Biochemist: Our target is a Swiss Army Knife 2H phosphoesterase domain-containing protein from Chlamydiota: MLKKFIQQFALTAVLIATFPHPISAAIDYCVEDQPQVIEQVLQFEQKGILKQKDNGYLYVDVSNDYIKYALPLIEAAGKLVPPNHYTSKKGIGAHISVMYENEQIINEIWEIKELGQEFNFTVKELRTVKLNNNQKMKKLWLIAVEAPELERLRESYGLSPKLKGHDFHITVGSQIPGKPQEQKPVELLKEAA

The starting binder is a nanobody: QVQLQESGGGLVQAGDSLRLSCTTSGSTKNFSYMGWFRQAPGEEREFGASINGNGDTEYADSVKGRFTISRDNAKNTVYLQMNSLKAEDTAVYYCAARSRAKGPKRKYKSYWGQGTQVTVSS

Structure prediction before any mutation:
């Protein structure tokens, strides 16, 4: 199938509404030029602790400040809400995904020896990614990071340096289109988990 | 001692549906992950679909929208509903499960079924 990522917009106002697979093609993203957000997040520690969920999901736990203090500075058309993993009582908070369960199983990775170790990253830029799921548009806001230490960690287990070729990032929020100002966030937080 | 047994494979025509079952000898609630992988002739085994202990599902891009994974803990069974089958779906389908991590080192055990053949004629 055509997973044309050429949406690099190499040039022009080419009109393309052609991406039926919101994540499956190389992800189309926009760089958002909002210096006030990047200036704020540069004040936070650019490191975190490698942790693992009971199901095996591997992530770097980073400061919740990346969501708490960046989200209010983002200028977005529409309502912007924090991620469920941040608002849920049992959520892991702000984090960088490192390794999914399925790649651990298929590659017979039994143990991650680096759990509890500190990993550094460098904040790169603010991005948005649009997801089209069952005709419901959702826009994610994320801080892209460069994380060579995480690339090397993945490679030390025989994996490609990045998850599905995507840059490491911290998700800071999302836009949910079409919702009037009902603003009952507690209900949304419970259901989105 | 955990055993996984797949069933439901067979020969079908493109566009047909098929449901695979994976029954475990232990309680499905003891697994933090159950999933389906597949291996076409001459290719490496690849991820298809998974369901975790919380019921969250994940799908490979090639099957998203056509395949649905579900779990019935009362029957210790995980299902893969495969709709709109294509010739490219021809493969041996393997069920896999992963036990919960225990202890401070978070060691896991993974278990594989023996596989069931799915053949989609064009």

How does it sit?

Structural biologist: Numbering sequentially along each chain, the binder's Y33 in CDR1 and framework residues F37, R45, F47 and W112 cover a helical target patch formed by E101, N102, I105 and I106. CDR3 reaches the target's Q52 to G56 stretch and its loop around W110. All structures and outcomes here are computed predictions about the interface, not measurements.

Biochemist: Call the best design so far the template. Take A to I at position 96 and S to K at position 110, CDR3 residues that only graze target I105. Is this design a tighter or a looser binder?

Structural biologist: Looser, by prediction. No reliable pose emerges. Larger side chains may crowd the helix, but neither mutation can be blamed individually.

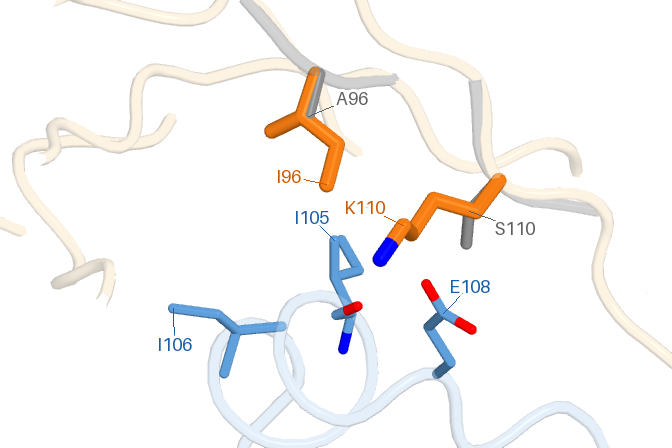
Binder I96 and K110 on the template's pose near target I105, I106 and E108, with old side chains gray, new ones orange and target residues blue. Only one of the repeated predictions is pictured each time, with dashes for its possible hydrogen bonds; only those that persist from model to model count as bonds in the text.

Biochemist: Good or bad for binding: S to Y at position 32, Y to S at position 108 and S to I at position 110?

Structural biologist: Binder S32 rests on target N55, and S110 brushes I105. Binder Y108 lies against target Q52 and G56, hydrogen-bonds to the backbones of K53, D54 and G56, and pairs backbone to backbone with W110. The predicted effect is bad, with placement uncertain. Losing the ring could explain it, though the other mutations may contribute.

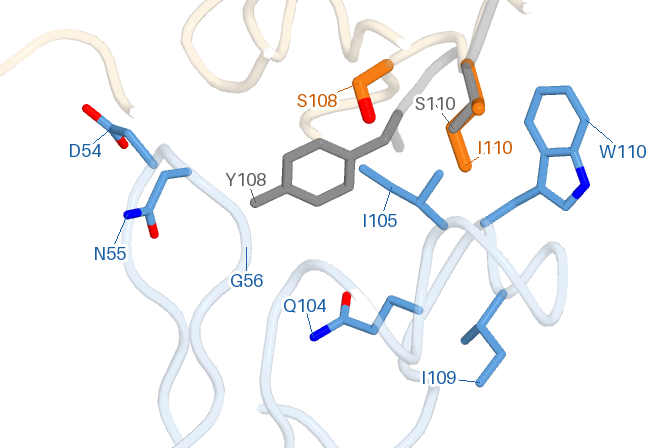
Binder S108 and I110 on the template's pose, near target G56, I105 and W110.

Biochemist: Binder Y33 leans on target E101, N102 and I105. Is the interaction likely to be reinforced by Y to H at position 33?

Structural biologist: No, it is predicted to be undermined. The nanobody finds no convincing position. Histidine, smaller and more polar, probably covers the helix less well.

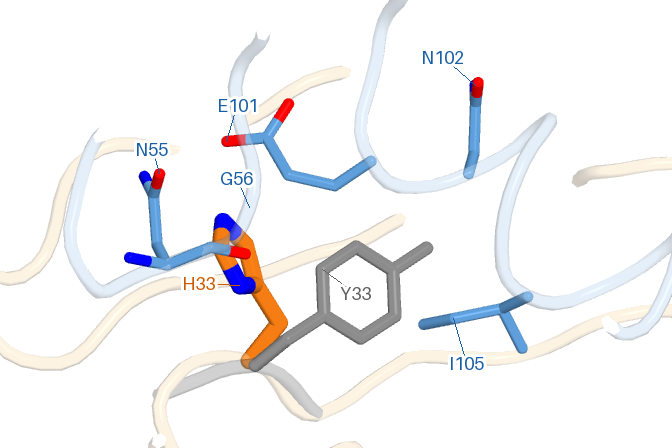
Binder H33 on the template's pose, beside target E101, N102 and I105.

Biochemist: What's the binding verdict on S to M at position 32, R to E at position 98 and A to L at position 101?

Structural biologist: Binder S32 contacts target N55, while A101 skims D54. Binder R98 lies along target Q104 and I105, hydrogen-bonding to Q104 and the I109 backbone. The verdict is unfavorable: much weaker predicted binding, without a dependable pose. Glutamate cannot donate arginine's hydrogen bonds, a plausible cause that this design doesn't isolate.

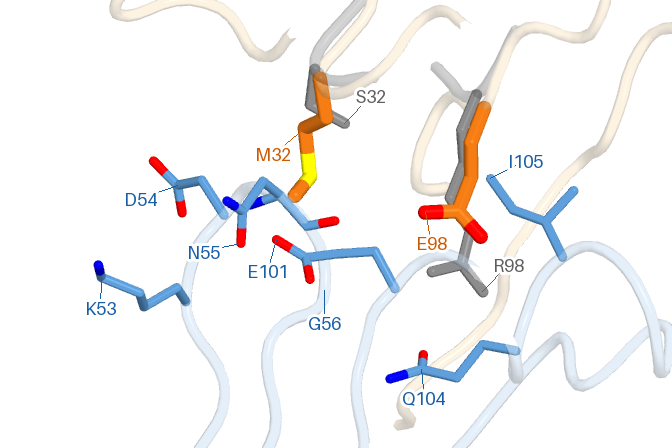
Binder E98 and M32 on the template's pose, near target N55, Q104 and I105.

Biochemist: Do S to A at position 32, Y to V at position 33 and A to L at position 101 improve or worsen binding?

Structural biologist: The original residues meet target N55, the helix and, faintly, D54, respectively. Together the mutations worsen modelled binding and leave the arrangement unresolved. Valine may be too short to replace tyrosine, although its share is unknown.

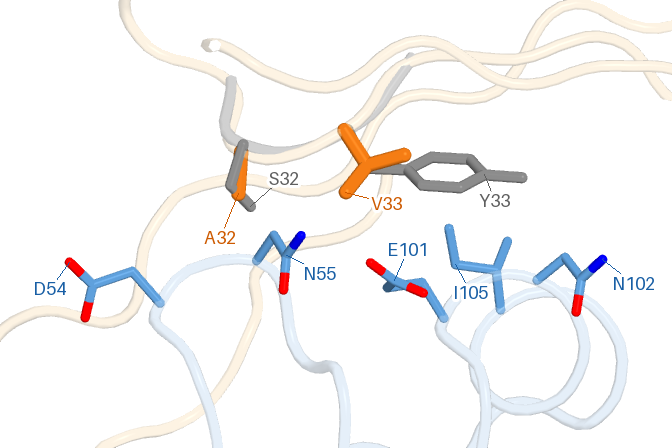
Binder V33 and A32 on the template's pose, near target N55, E101 and I105.

Biochemist: Binder Y108 hydrogen-bonds to the target backbone at K53, D54 and G56. Does Y to F at position 108 give a tighter or a looser binder?

Structural biologist: Tighter, as computed, and this becomes the template. Phenylalanine gives up those bonds but nestles against target Q52, D54, N55 and G56, keeping the backbone bond to W110. Elsewhere, binder Y33 leaves target N102, R45 leaves I106, and K107 loses its salt bridge to E111. I infer that the ring's fit matters more than the hydroxyl, which is costly to strip of water.

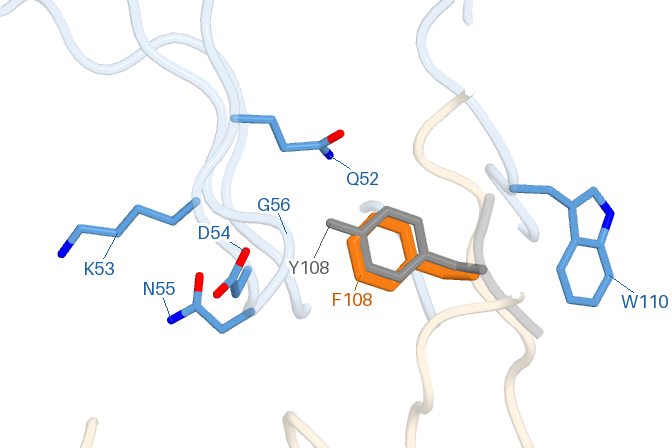
Y to F at position 108, among target Q52 to G56 and W110.

Biochemist: Binder Y33 now touches target E101 and I105. Good or bad for binding: Y to L at position 33?

Structural biologist: Bad, the prediction says. Leucine keeps both neighbors, while binder R106 loses a hydrogen bond to the target's K53 backbone. The local contacts don't explain the decline; perhaps a flat ring fits better.

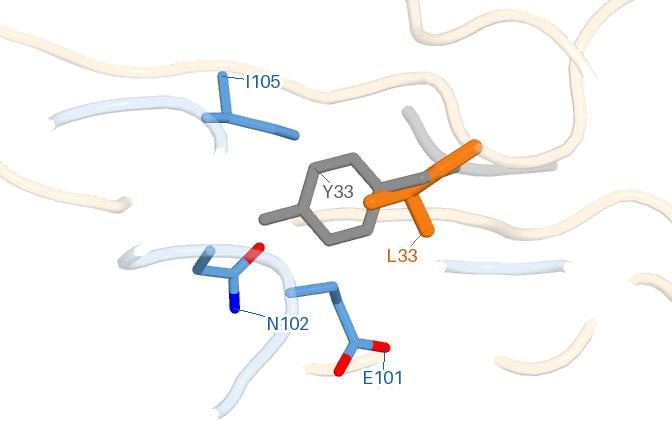
Y to L at position 33, beside target E101, N102 and I105.

Biochemist: Binder R98 bonds to target Q104 and the I109 backbone. Is the interaction likely to be reinforced by R to I at position 98?

Structural biologist: No, it is expected to be severely undermined, and no trustworthy pose results. This mutation stands alone, suggesting that arginine's reach and hydrogen bonding matter.

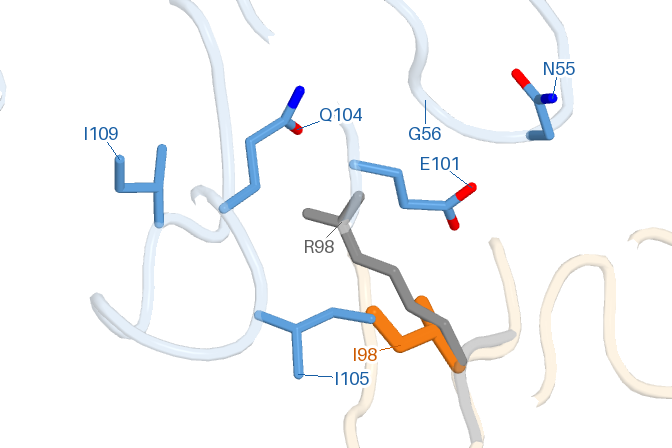
Binder I98 on the template's pose, near target Q104, I105 and I109.

Biochemist: What's the verdict on F to N at position 108 with S to V at position 110?

Structural biologist: Binder F108 sits against the target's Q52 to G56 stretch, and S110 lightly touches I105 and W110. It's unfavorable: far weaker computed binding, with no settled placement. Asparagine probably cannot replace the ring's broad surface, though valine may also hurt.

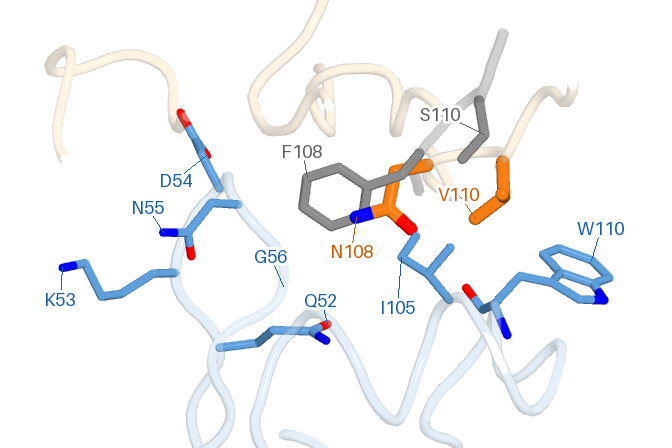
Binder mutations to N108 and V110, with target Q52 to G56, I105 and W110.

Biochemist: On this template, with tyrosine against target E101 and I105, does Y to H at position 33 improve or worsen binding?

Structural biologist: It worsens predicted binding. Histidine retains those contacts, but the nanobody shifts. Binder F37 trades target N102 and I106 for E108, R45 forms a salt bridge with E108, and F47 moves from N102 to I106. Tyrosine may help keep the framework aligned on the helix.

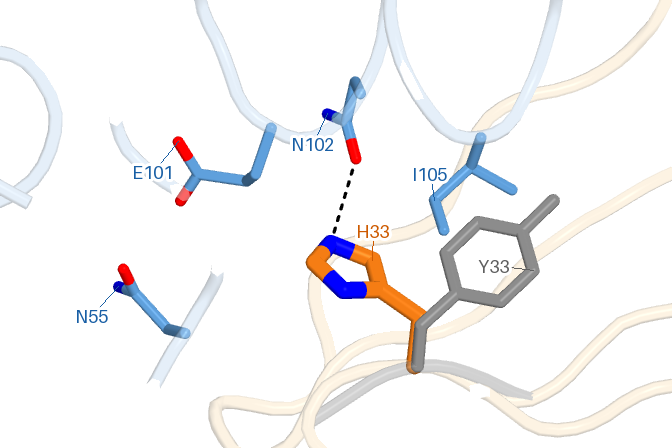
Y to H at position 33, with the template laid onto the new pose, near target E101 and I105.

Biochemist: Tighter or looser with E to L at position 58 and K to S at position 109?

Structural biologist: Binder E58, in CDR2, has no persistent partner, and K109 just reaches target W110. The design is modelled as looser. It adopts a different pose, with L58 against target N102 and I106 and S109 making no lasting contact. The new hydrophobic contact may favor a poorer overall arrangement, but the mutations aren't separated.

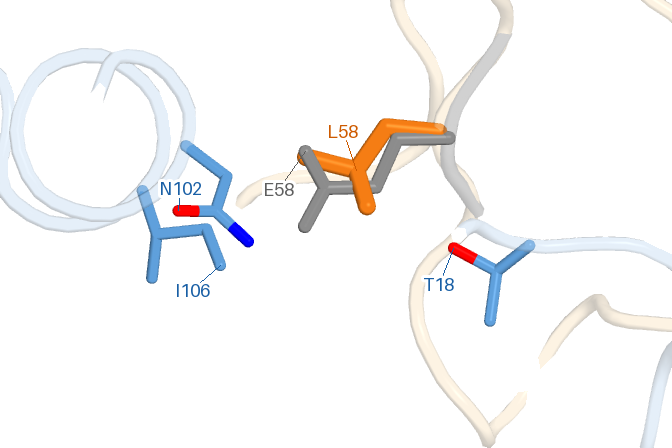
E to L at position 58, with the template laid onto the new pose, near target T18, N102 and I106.

Biochemist: Besides hydrogen bonding, binder R98 lies against target I105. Good or bad: R to L at position 98?

Structural biologist: Very bad for predicted binding, with no credible pose. As with isoleucine, hydrophobic bulk apparently cannot substitute for arginine's polar tip.

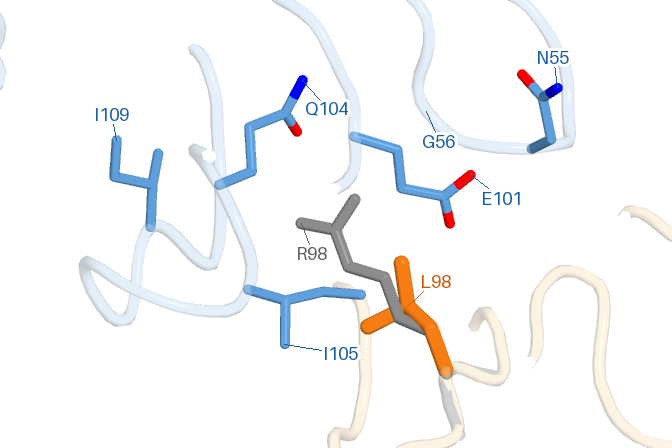
Binder L98 on the template's pose, near target Q104, I105 and I109.

Biochemist: Binder S110 grazes target I105 and W110. Is the interaction likely to be reinforced by S to R at position 110?

Structural biologist: No, it is predicted to be greatly undermined. The docking is too uncertain to read contacts, but arginine may be too large here, or unwelcome in an already positive CDR3.

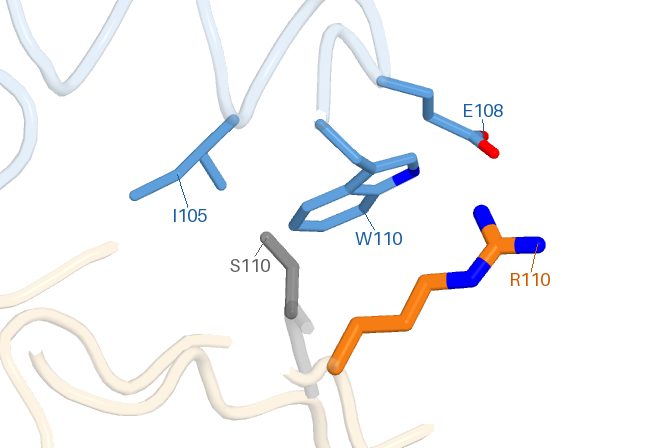
S to R at position 110, near target I105, E108 and W110.

Biochemist: Binder F108 contacts target Q52, D54, N55, G56 and W110. What's the verdict on F to I at position 108?

Structural biologist: Unfavorable: weaker computed binding. The pose shifts, and isoleucine keeps only Q52, losing the backbone bond to W110. Binder S32 gains target D54, but R106 lets go of Q52 and the K53 backbone. Aromatic shape seems to matter beyond hydrophobicity.

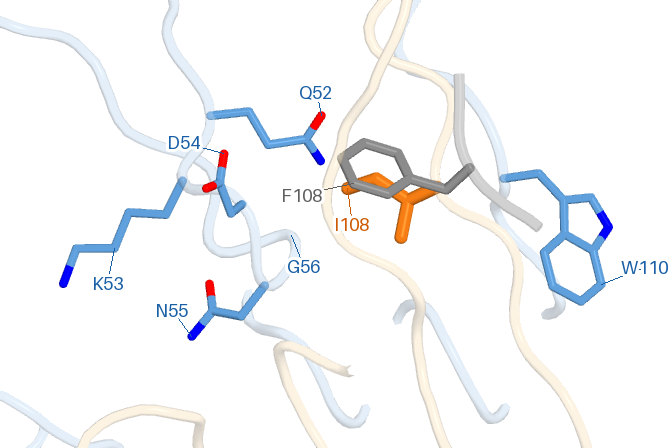
F to I at position 108, with target Q52 to G56 and W110.

Biochemist: Can you tell me whether P to R at position 104 with S to D at position 110 improves or worsens binding?

Structural biologist: Binder P104 has no consistent contact, and S110 only skims target I105 and W110. The pair greatly improves predicted binding, and both enter the template. D110 presses against target I105 and hydrogen-bonds to W110, while R104 brushes L115. Binder R45 regains target I106, though R98 loses its packing against Q104, and R106 its K53 hydrogen bond and D54 salt bridge. A short acceptor plausibly suits tryptophan's ring NH, but aspartate cannot take sole credit.

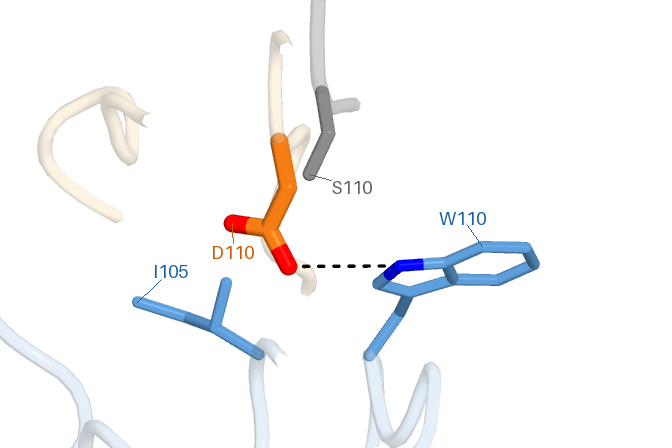
S to D at position 110, beside target I105 and W110.

Biochemist: Tighter or looser with S to V at position 32, K to P at position 105 and K to R at position 107?

Structural biologist: Binder S32 now touches target D54 and N55, bonding to D54's backbone. K105 grazes target E111 and L115, and K107 grazes W110 and E111. The prediction is tighter, so all three carry forward. V32 keeps both neighbors without the hydrogen bond, and P105 makes no stable contact. R107 lies on target W110 and forms a salt bridge with E111, while binder R100 gains a bond to D54's backbone. Arginine's reach and proline's stiffness may both help.

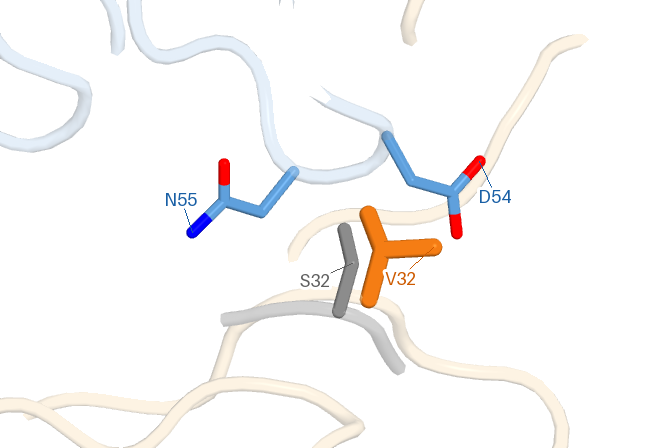
S to V at position 32, beside target D54 and N55.

Biochemist: Good or bad: V to H at position 32, R to Y at position 107 and D to F at position 110?

Structural biologist: Binder V32 meets target D54 and N55, R107 engages W110 and E111, and D110 holds I105 and W110. The computed effect is very bad, leaving no clear pose. Removing a salt bridge and a hydrogen bond while adding bulk probably contributes.

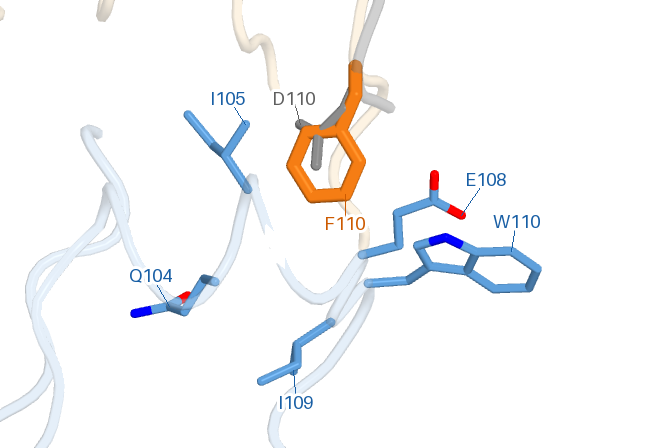
D to F at position 110, near target I105, E108 and W110.

Biochemist: Which design comes out best overall?

Structural biologist: The template carrying V32, R104, P105, R107, F108 and D110. Its interface is confidently modelled, and its predicted binding is far better than the start's: QVQLQESGGGLVQAGDSLRLSCTTSGSTKNFVYMGWFRQAPGEEREFGASINGNGDTEYADSVKGRFTISRDNAKNTVYLQMNSLKAEDTAVYYCAARSRAKGRPRRFKDYWGQGTQVTVSS

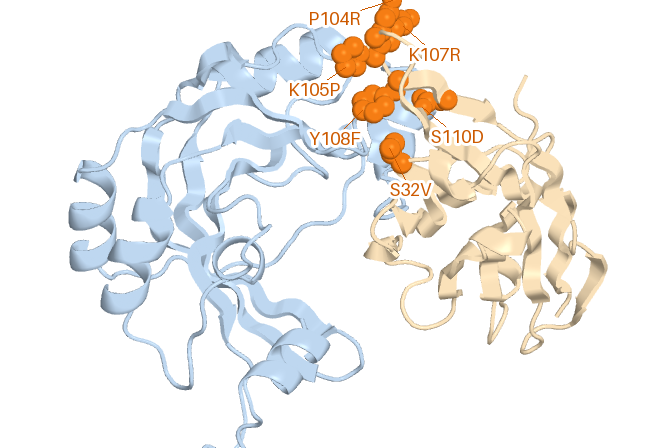
The final complex, target pale blue and binder pale orange, with side chains that differ from the start as orange spheres.

Biochemist: So what does this target want from a binder?

Structural biologist: The predictions favor an aromatic ring at binder position 108, preferably phenylalanine, against target Q52 to G56. They favor arginine at 98, bonding to target Q104 and the I109 backbone, and tyrosine at 33, covering the helix alongside the framework aromatics. Aspartate at 110 and arginine at 107 appear to suit target W110 and E111, although each arrives with other mutations. They disfavor dropping the ring at 108, smaller residues at 33, aliphatic replacements at 98, and bulky or positive side chains at 110.